Editing a nanobody against a RelE/ParE family toxin

Our target is a RelE/ParE family toxin from a type II toxin-antitoxin system of Thermoplasmata, possibly one domain of the full protein. The site combines strands, neighbouring helices and loops.

The target sequence: MSYRVMLSEEAVAYLRKIDKAMAARIYSWIAKNLEGCTNPRRIGKALKGNHSGEWRYRVGDHRLLARIEDEVITIYNFEIGHRSNVYD

Our starting binder, a nanobody: QVKLQESGGGLVQPGGSLRLSCASSVPLYTISVMGWYRQAPGKQRELVAGITYDGRTNYADSVKGRFTISRDDAKNTVFLQMNSLTTEDTAVYYCNARVHYIDGSYHYWGQGTQVTVSS

Predicted complex (target, then binder):
Amino acid sequence: MSYRVMLSEEAVAYLRKIDKAMAARIYSWIAKNLEGCTNPRRIGKALKGNHSGEWRYRVGDHRLLARIEDEVITIYNFEIGHRSNVYD
Amino acid sequence: QVKLQESGGGLVQPGGSLRLSCASSVPLYTISVMGWYRQAPGKQRELVAGITYDGRTNYADSVKGRFTISRDDAKNTVFLQMNSLTTEDTAVYYCNARVHYIDGSYHYWGQGTQVTVSS
Repeated sequence: MSYRVMLSEEAVAYLRKIDKAMAARIYSWIAKNLEGCTNPRRIGKALKGNHSGEWRYRVGDHRLLARIEDEVITIYNFEIGHRSNVYD
Repeated sequence: QVKLQESGGGLVQPGGSLRLSCASSVPLYTISVMGWYRQAPGKQRELVAGITYDGRTNYADSVKGRFTISRDDAKNTVFLQMNSLTTEDTAVYYCNARVHYIDGSYHYWGQGTQVTVSS
């Protein structure tokens, strides 16, 4: 039982707009860590305390916003943001 | 793999209505564009109506004002309400989904459902 990654139109548009090397790194990371995986929640964190539906991953400064359902991982959006603060 | 299943076709008199359904094996929010196409004998397949992942619609000029595309995300289903049908609407109607995987974009087609408008 393995998962397949799908990308929303918004996610594809995002990847087309960012630096090419960074986009390639994100695609490679998804291919290595998510495509065909058996446990997509082994890495990343639940979004807003949700433990089953909405998830997030991180590649560099990019947060991958995902929904995990029916053996599909849908990357529906991206965010820039690692919150910098004194204690990090 | 996306699988699409059309239903709702049939025989109807001119001026009548039909509602087509297209059930998707995947959540609709993952599909970039869902669309209805039709092909009459001896003619090219043509776009009838489309709906984007964010709900924007477009229609062929020949059906504008008579047909309405809509979606029900909870049922993973897209509909085509066809009103004021004429014999020119006779065709096989196909559902299409465009989706993005990490290795590229793909189009998936249903098997088609026959709509016949005849006296």

Every structure and every effect on binding here is computed, not measured. Numbering runs sequentially along each chain, without an antibody scheme. Edits are always to the binder, and each variant builds on the running best, initially the starting design.

Variant 1. We begin with T30W, H100F and I102G. Thr30 in CDR1 rests on target Thr74. In CDR3, His100 pairs backbones with target Leu7 and hydrogen-bonds to target Glu9, while Ile102 nestles against target Val5, Ile30, Ala31 and Glu35. The trio is likely a large setback. No reliable pose emerges; stripping away Ile102's hydrophobic side chain is one possible cause.

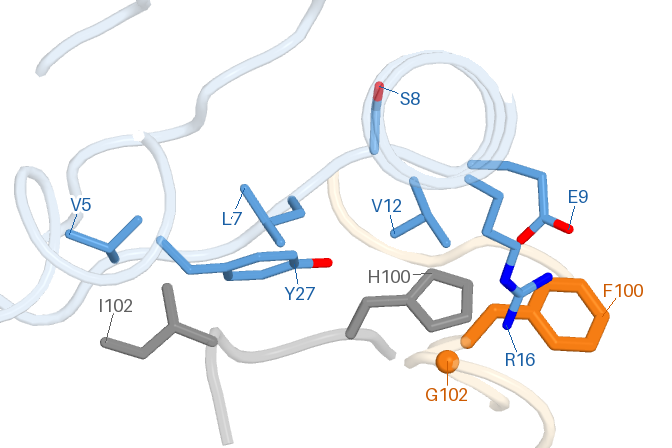
H100F and I102G, laid onto the earlier pose near target Leu7, Glu9 and Tyr27, with old side chains gray, new ones orange and target residues blue. Dashes in these pictures mark polar contacts in a single prediction; the discussion ignores those that don't recur across predictions.

Variant 2. S32H replaces a CDR1 serine that hydrogen-bonds to target Glu9. This variant is predicted to perform worse than the running best. Its placement becomes uncertain, perhaps because a ring is too bulky here.

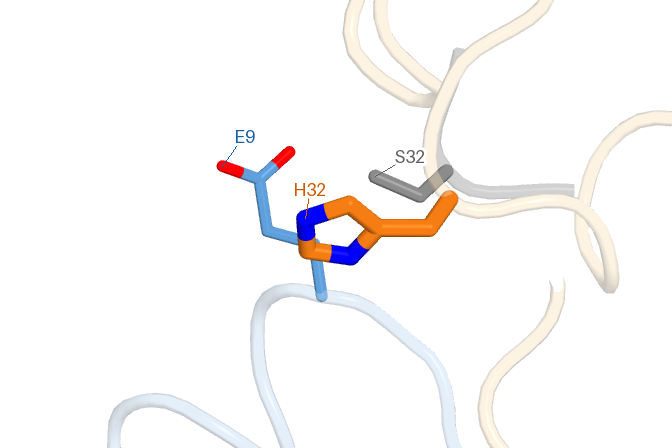
S32H beside target Glu9.

Variant 3. S32H, R98K and H100L change both hydrogen-bonding partners of target Glu9, plus a CDR3 arginine without steady contact. Predicted affinity falls sharply. There is no trustworthy pose, and since S32H hurts alone, the others are hard to judge.

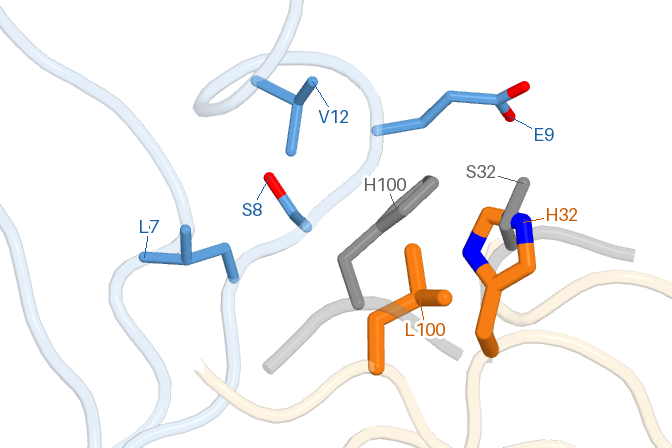
H100L and S32H near target Leu7, Glu9 and Val12.

Variant 4. T30A, V99R and I102Y alter the contacts with target Thr74, Met6 and the patch around Ile30, respectively. The set is likely a major setback. The binder finds no convincing position; a charge and a large ring may suit these mostly nonpolar spots poorly.

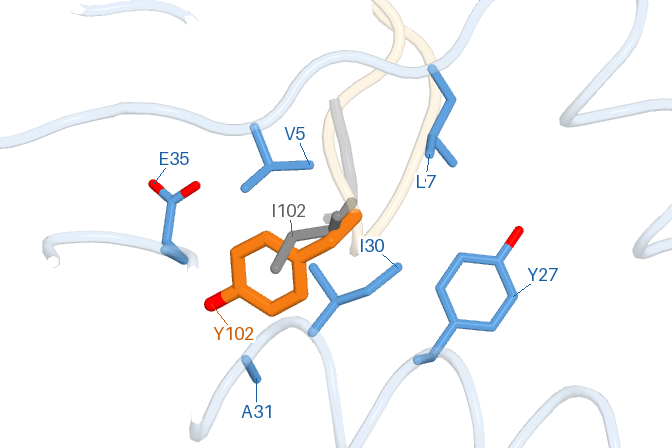
I102Y among target Val5, Ile30, Ala31 and Glu35.

Variant 5. Y53R and Y101I remove tyrosines lying against target Glu9 (from CDR2) and target Arg4 and Met6 (from CDR3). The variant is expected to perform far worse. With no dependable pose, we cannot say why.

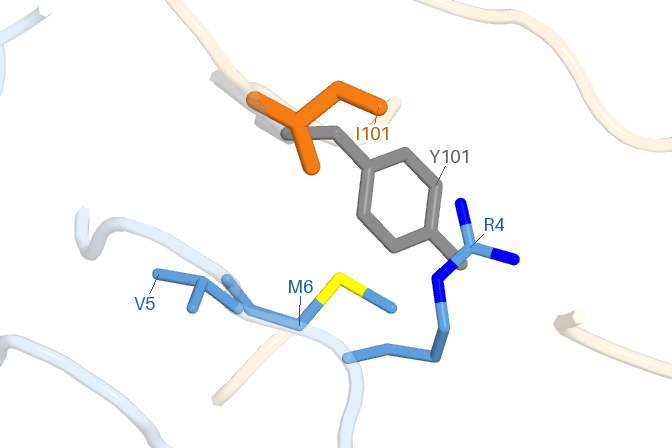
Y101I beside target Arg4, Val5 and Met6.

Variant 6. R98S, H100V and I102L change the unengaged arginine and the residues covering target Leu7 and Ile30. Modelled affinity drops steeply. The docking is unresolved, so even the conservative leucine cannot be assessed separately.

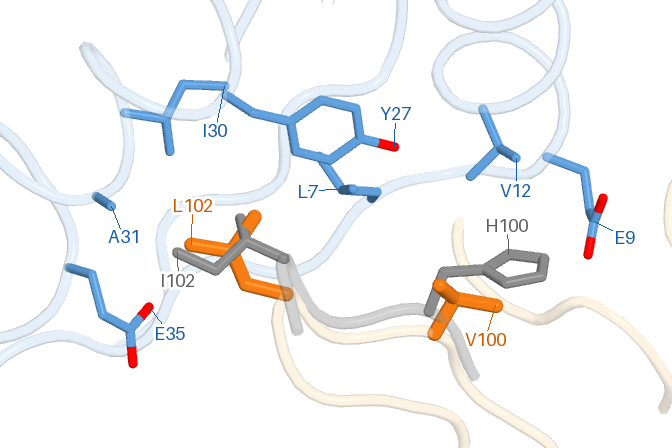
I102L and H100V near target Leu7, Val12 and Ile30.

Variant 7. Y53K, H100V and D103R replace residues touching target Glu9, along with Asp103, which forms a salt bridge to target Arg4. This is likely a large step back. No firm pose appears; turning that bridge into a repulsion plausibly contributes.

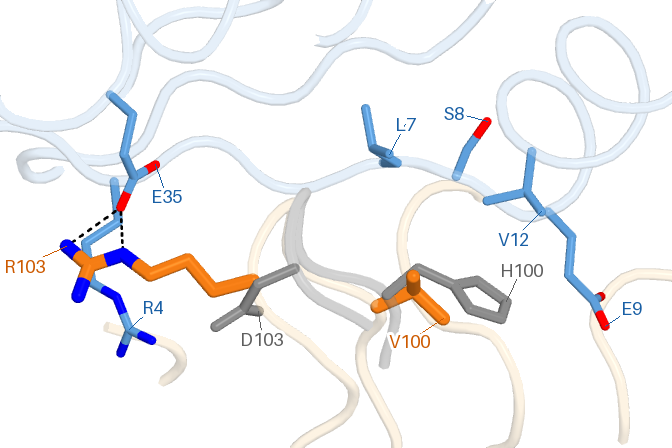
H100V and D103R near target Arg4, Leu7 and Glu9.

Variant 8. S32I and R98V put hydrophobic groups in place of the serine bonded to target Glu9 and the unengaged arginine. The variant is predicted to do worse. Ile32 touches Glu9 without a hydrogen bond, likely a poor trade beside a carboxylate, and binder Ile102 loses target Ile30.

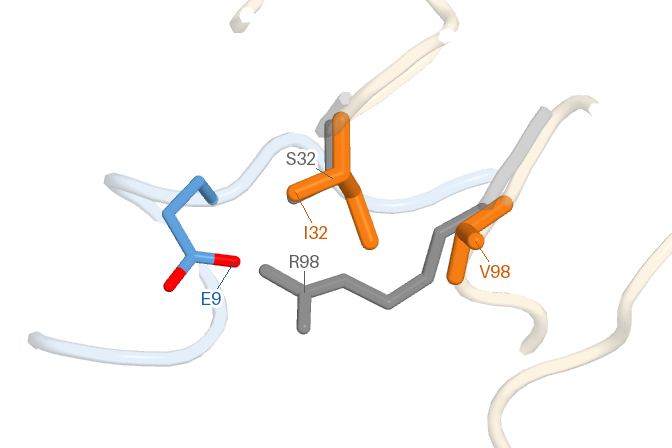
S32I and R98V with target Glu9.

Variant 9. T52S and D54N alter CDR2 residues with no steady contact, and Y101K replaces the ring against target Arg4 and Met6. Predicted affinity rises, and we carry all three forward. The pose shifts: Asn54 hydrogen-bonds to target Glu10, and binder Tyr29 moves to target Glu69 and Asp70. Removing a negative charge near Glu10 may help. Lys101 keeps Met6 but sits near the like-charged Arg4, so it earns no clear credit.

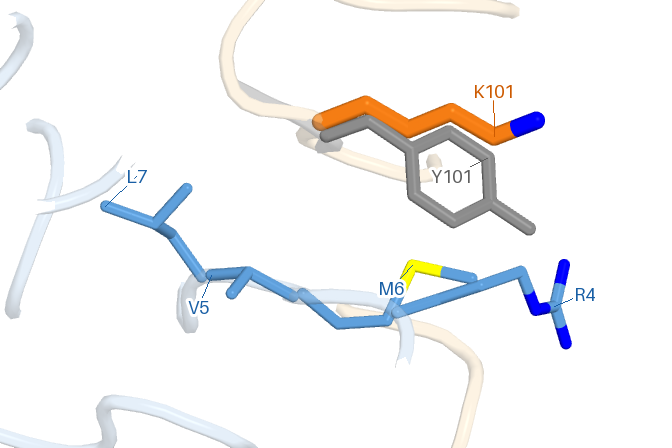
Y101K beside target Arg4 and Met6.

Variant 10. Next come Y29P, S52F and I102F. Tyr29 engages target Glu69 and Asp70, Ser52 grazes target Glu10, and Ile102 covers the patch around target Ile30. Together they are likely a severe setback. No credible pose remains, and proline could not reproduce the tyrosine's hydrogen bond.

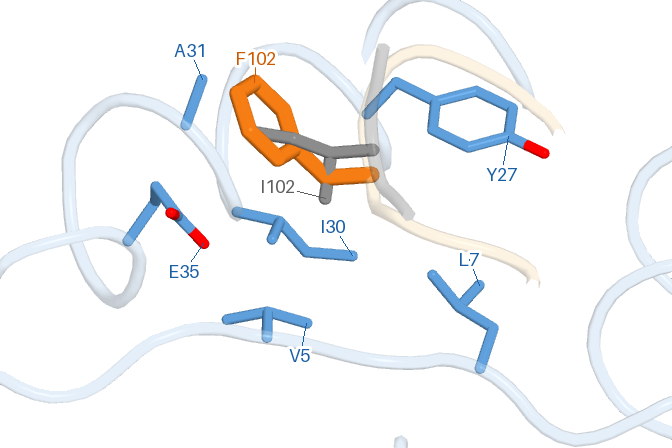
I102F among target Val5, Ile30, Ala31 and Glu35.

Variant 11. Consider S52R, Y53K and R98H. Ser52 brushes target Glu10, Tyr53 now lies on target Thr74 and Tyr76, and Arg98 now forms a salt bridge with target Glu9. The variant is computed to perform worse. Arg52 pairs with Glu9 and Lys53 with Glu10, but these bridges apparently do not repay losing the ring's packing and Arg98's bridge.

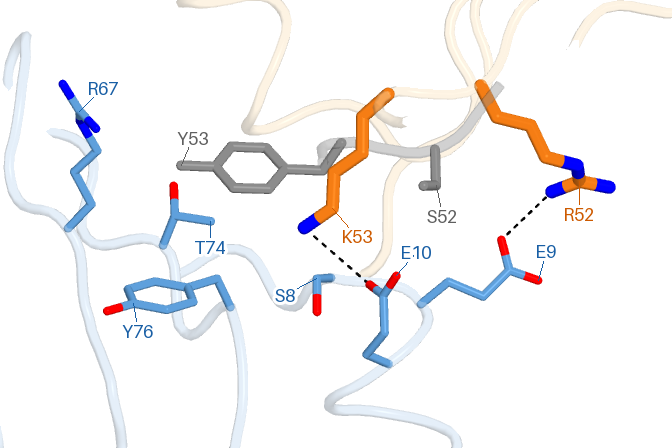
Y53K and S52R near target Glu9, Glu10, Thr74 and Tyr76.

Variant 12. T30H and R56S change residues in only glancing contact, Thr30 with target Met6 and Val72, Arg56 with target Glu10. Expected affinity rises, and both edits stay. His30 settles on Val72, while binder Tyr29 gains target Arg67 and a backbone hydrogen bond to target Thr74. Better seating of CDR1 may explain it, though neither edit is isolated.

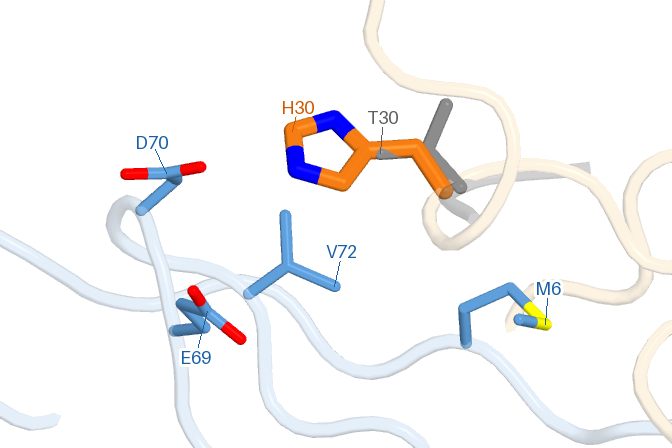
T30H near target Met6 and Val72.

Variant 13. K101D reverses the charge next to target Arg4. It is likely a setback. Asp101 forms no salt bridge and only skims target Val5, Met6 and Leu7, so a complementary charge seems insufficient here.

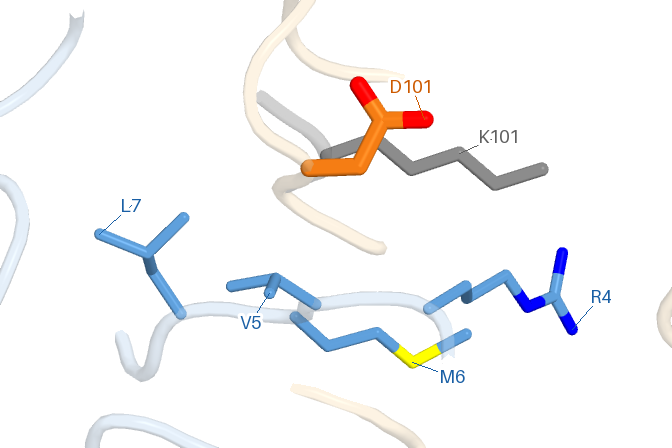
K101D near target Arg4, Val5, Met6 and Leu7.

Variant 14. H30S, H100I and K101E change the residues at target Val72, at Leu7 and Glu9, and near Arg4. The variant is predicted to perform on par, so the running best stands. Ser30 hydrogen-bonds to target Thr74, and Glu101 makes no salt bridge. Ile100 loses the bond to Glu9 but keeps the backbone pairing with Leu7, suggesting that histidine is not indispensable.

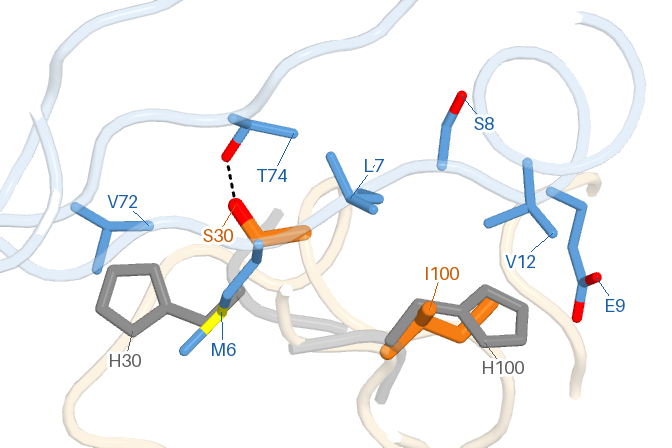
H100I and H30S near target Leu7, Glu9, Val72 and Thr74.

Variant 15. Take Y29V, S32Y and R98K. Tyr29 engages target Arg67, Glu69, Asp70 and Thr74; Ser32 bonds to the backbone of target Leu7; Arg98 pairs with target Glu9. Predicted affinity falls a long way. Lys98 preserves the bridge, but Val29 and Tyr32 largely disengage, which probably explains the loss.

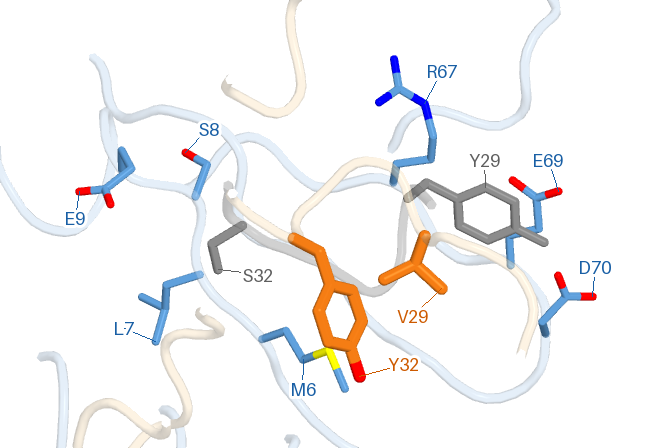
Y29V and S32Y near target Leu7, Arg67, Glu69 and Asp70.

Variant 16. P27R, Y53E and I102F replace a CDR1 proline grazing target Asp70, the ring on target Ser8, Thr74 and Tyr76, and the isoleucine on target Ile30. The combination is likely a setback. Arg27 forms salt bridges to target Glu69 and Asp70, and Glu53 to target Arg67, yet Phe102 loses Ile30. Again, new charge pairs seem not to replace packing.

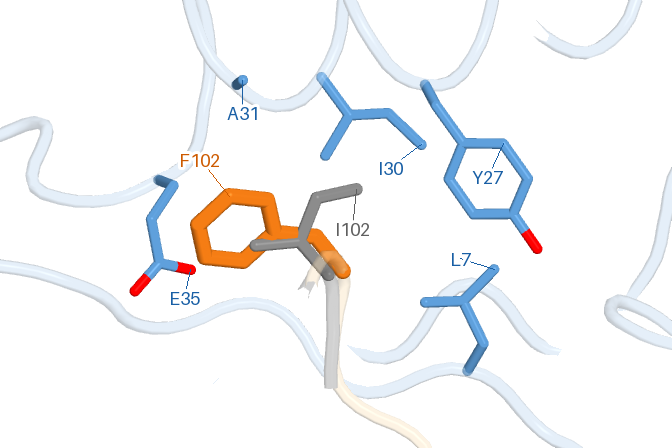
I102F near target Ile30, Ala31 and Glu35.

Variant 17. V33A trims a CDR1 side chain resting on target Glu9. The variant is predicted to perform better and becomes the running best. Ala33 still touches Glu9, binder Ser32 gains a backbone-to-backbone hydrogen bond with it, and Asn54 adds a backbone bond to target Glu10. The smaller residue probably lets the loops draw closer.

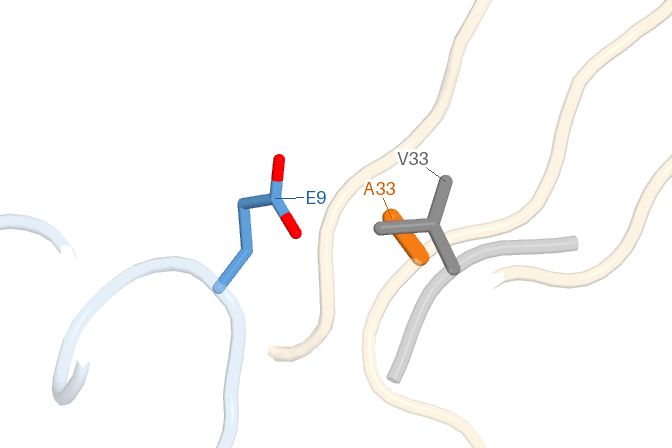
V33A beside target Glu9.

Variant 18. Y29W, I31M and G55Y change the tyrosine hydrogen-bonded to target Glu69 and Asp70, and residues skimming target Met6 and Glu10. Computed affinity falls. Trp29 spreads onto target Val72 and Thr74 but lacks those bonds to the acids, while Met31 and Tyr55 make no steady contact. The newly gained backbone bonds also vanish, so lost hydrogen bonding may be responsible.

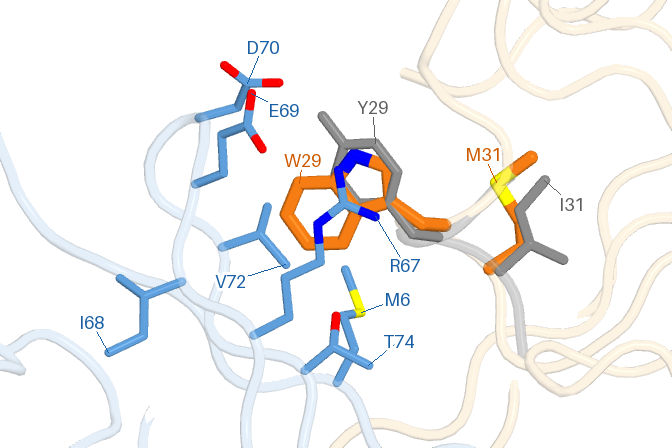
Y29W and I31M near target Met6, Arg67, Glu69 and Asp70.

Variant 19. H30S alone removes the ring on target Val72. It is likely a setback. Ser30 hydrogen-bonds to target Thr74, but binder Tyr29 loses its bonds to target Asp70 and Thr74, and Ser32 its bond to target Leu7. Histidine may help position the loop, a cost that variant 14's other edits could have masked.

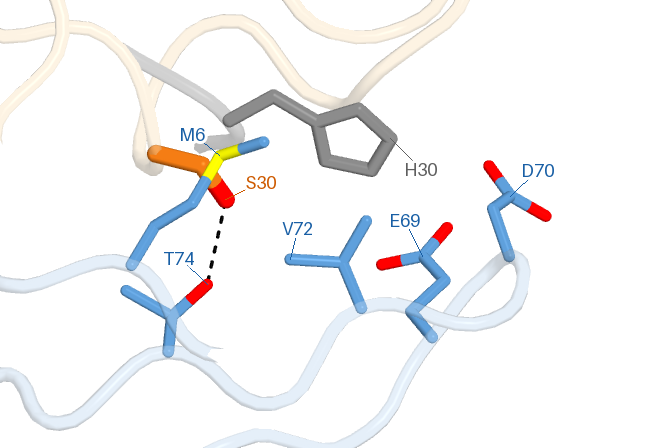
H30S near target Met6, Val72 and Thr74.

The overall best is variant 17, carrying T30H, V33A, T52S, D54N, R56S and Y101K. It is predicted to bind far better than the start, with a confidently modelled interface.

Its sequence: QVKLQESGGGLVQPGGSLRLSCASSVPLYHISAMGWYRQAPGKQRELVAGISYNGSTNYADSVKGRFTISRDDAKNTVFLQMNSLTTEDTAVYYCNARVHKIDGSYHYWGQGTQVTVSS

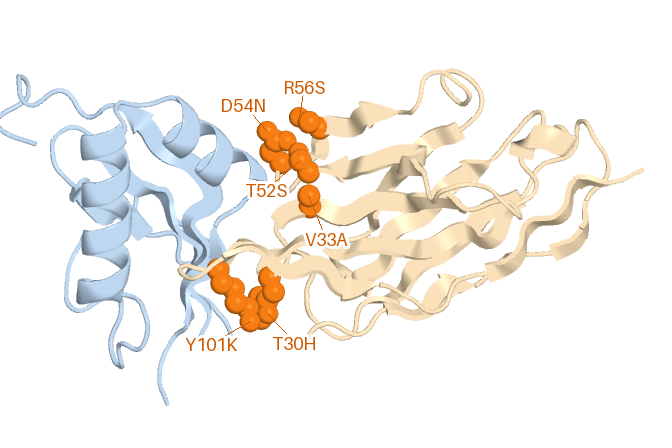
The final complex, target pale blue and binder pale orange, with side chains changed from the start as orange spheres.

So what does this target want? The predictions favor close hydrogen bonding along its Leu7 to Glu10 stretch: small residues at binder positions 32 and 33, neutral polar Ser52 and Asn54 facing Glu10, a positive residue at 98 for Glu9, and backbone pairing from position 100 to Leu7.

Around that, they favor Tyr29, whose ring and hydroxyl suit target Arg67, Glu69 and Asp70; His30 on target Val72; an aromatic at 53 over target Met6, Thr74 and Tyr76; and Ile102 against target Tyr27, Ile30 and Ala31. Support for several of these comes only from combined edits. The predictions disfavor bulk at 32, aspartate at 101, and giving up fitted packing for extra salt bridges.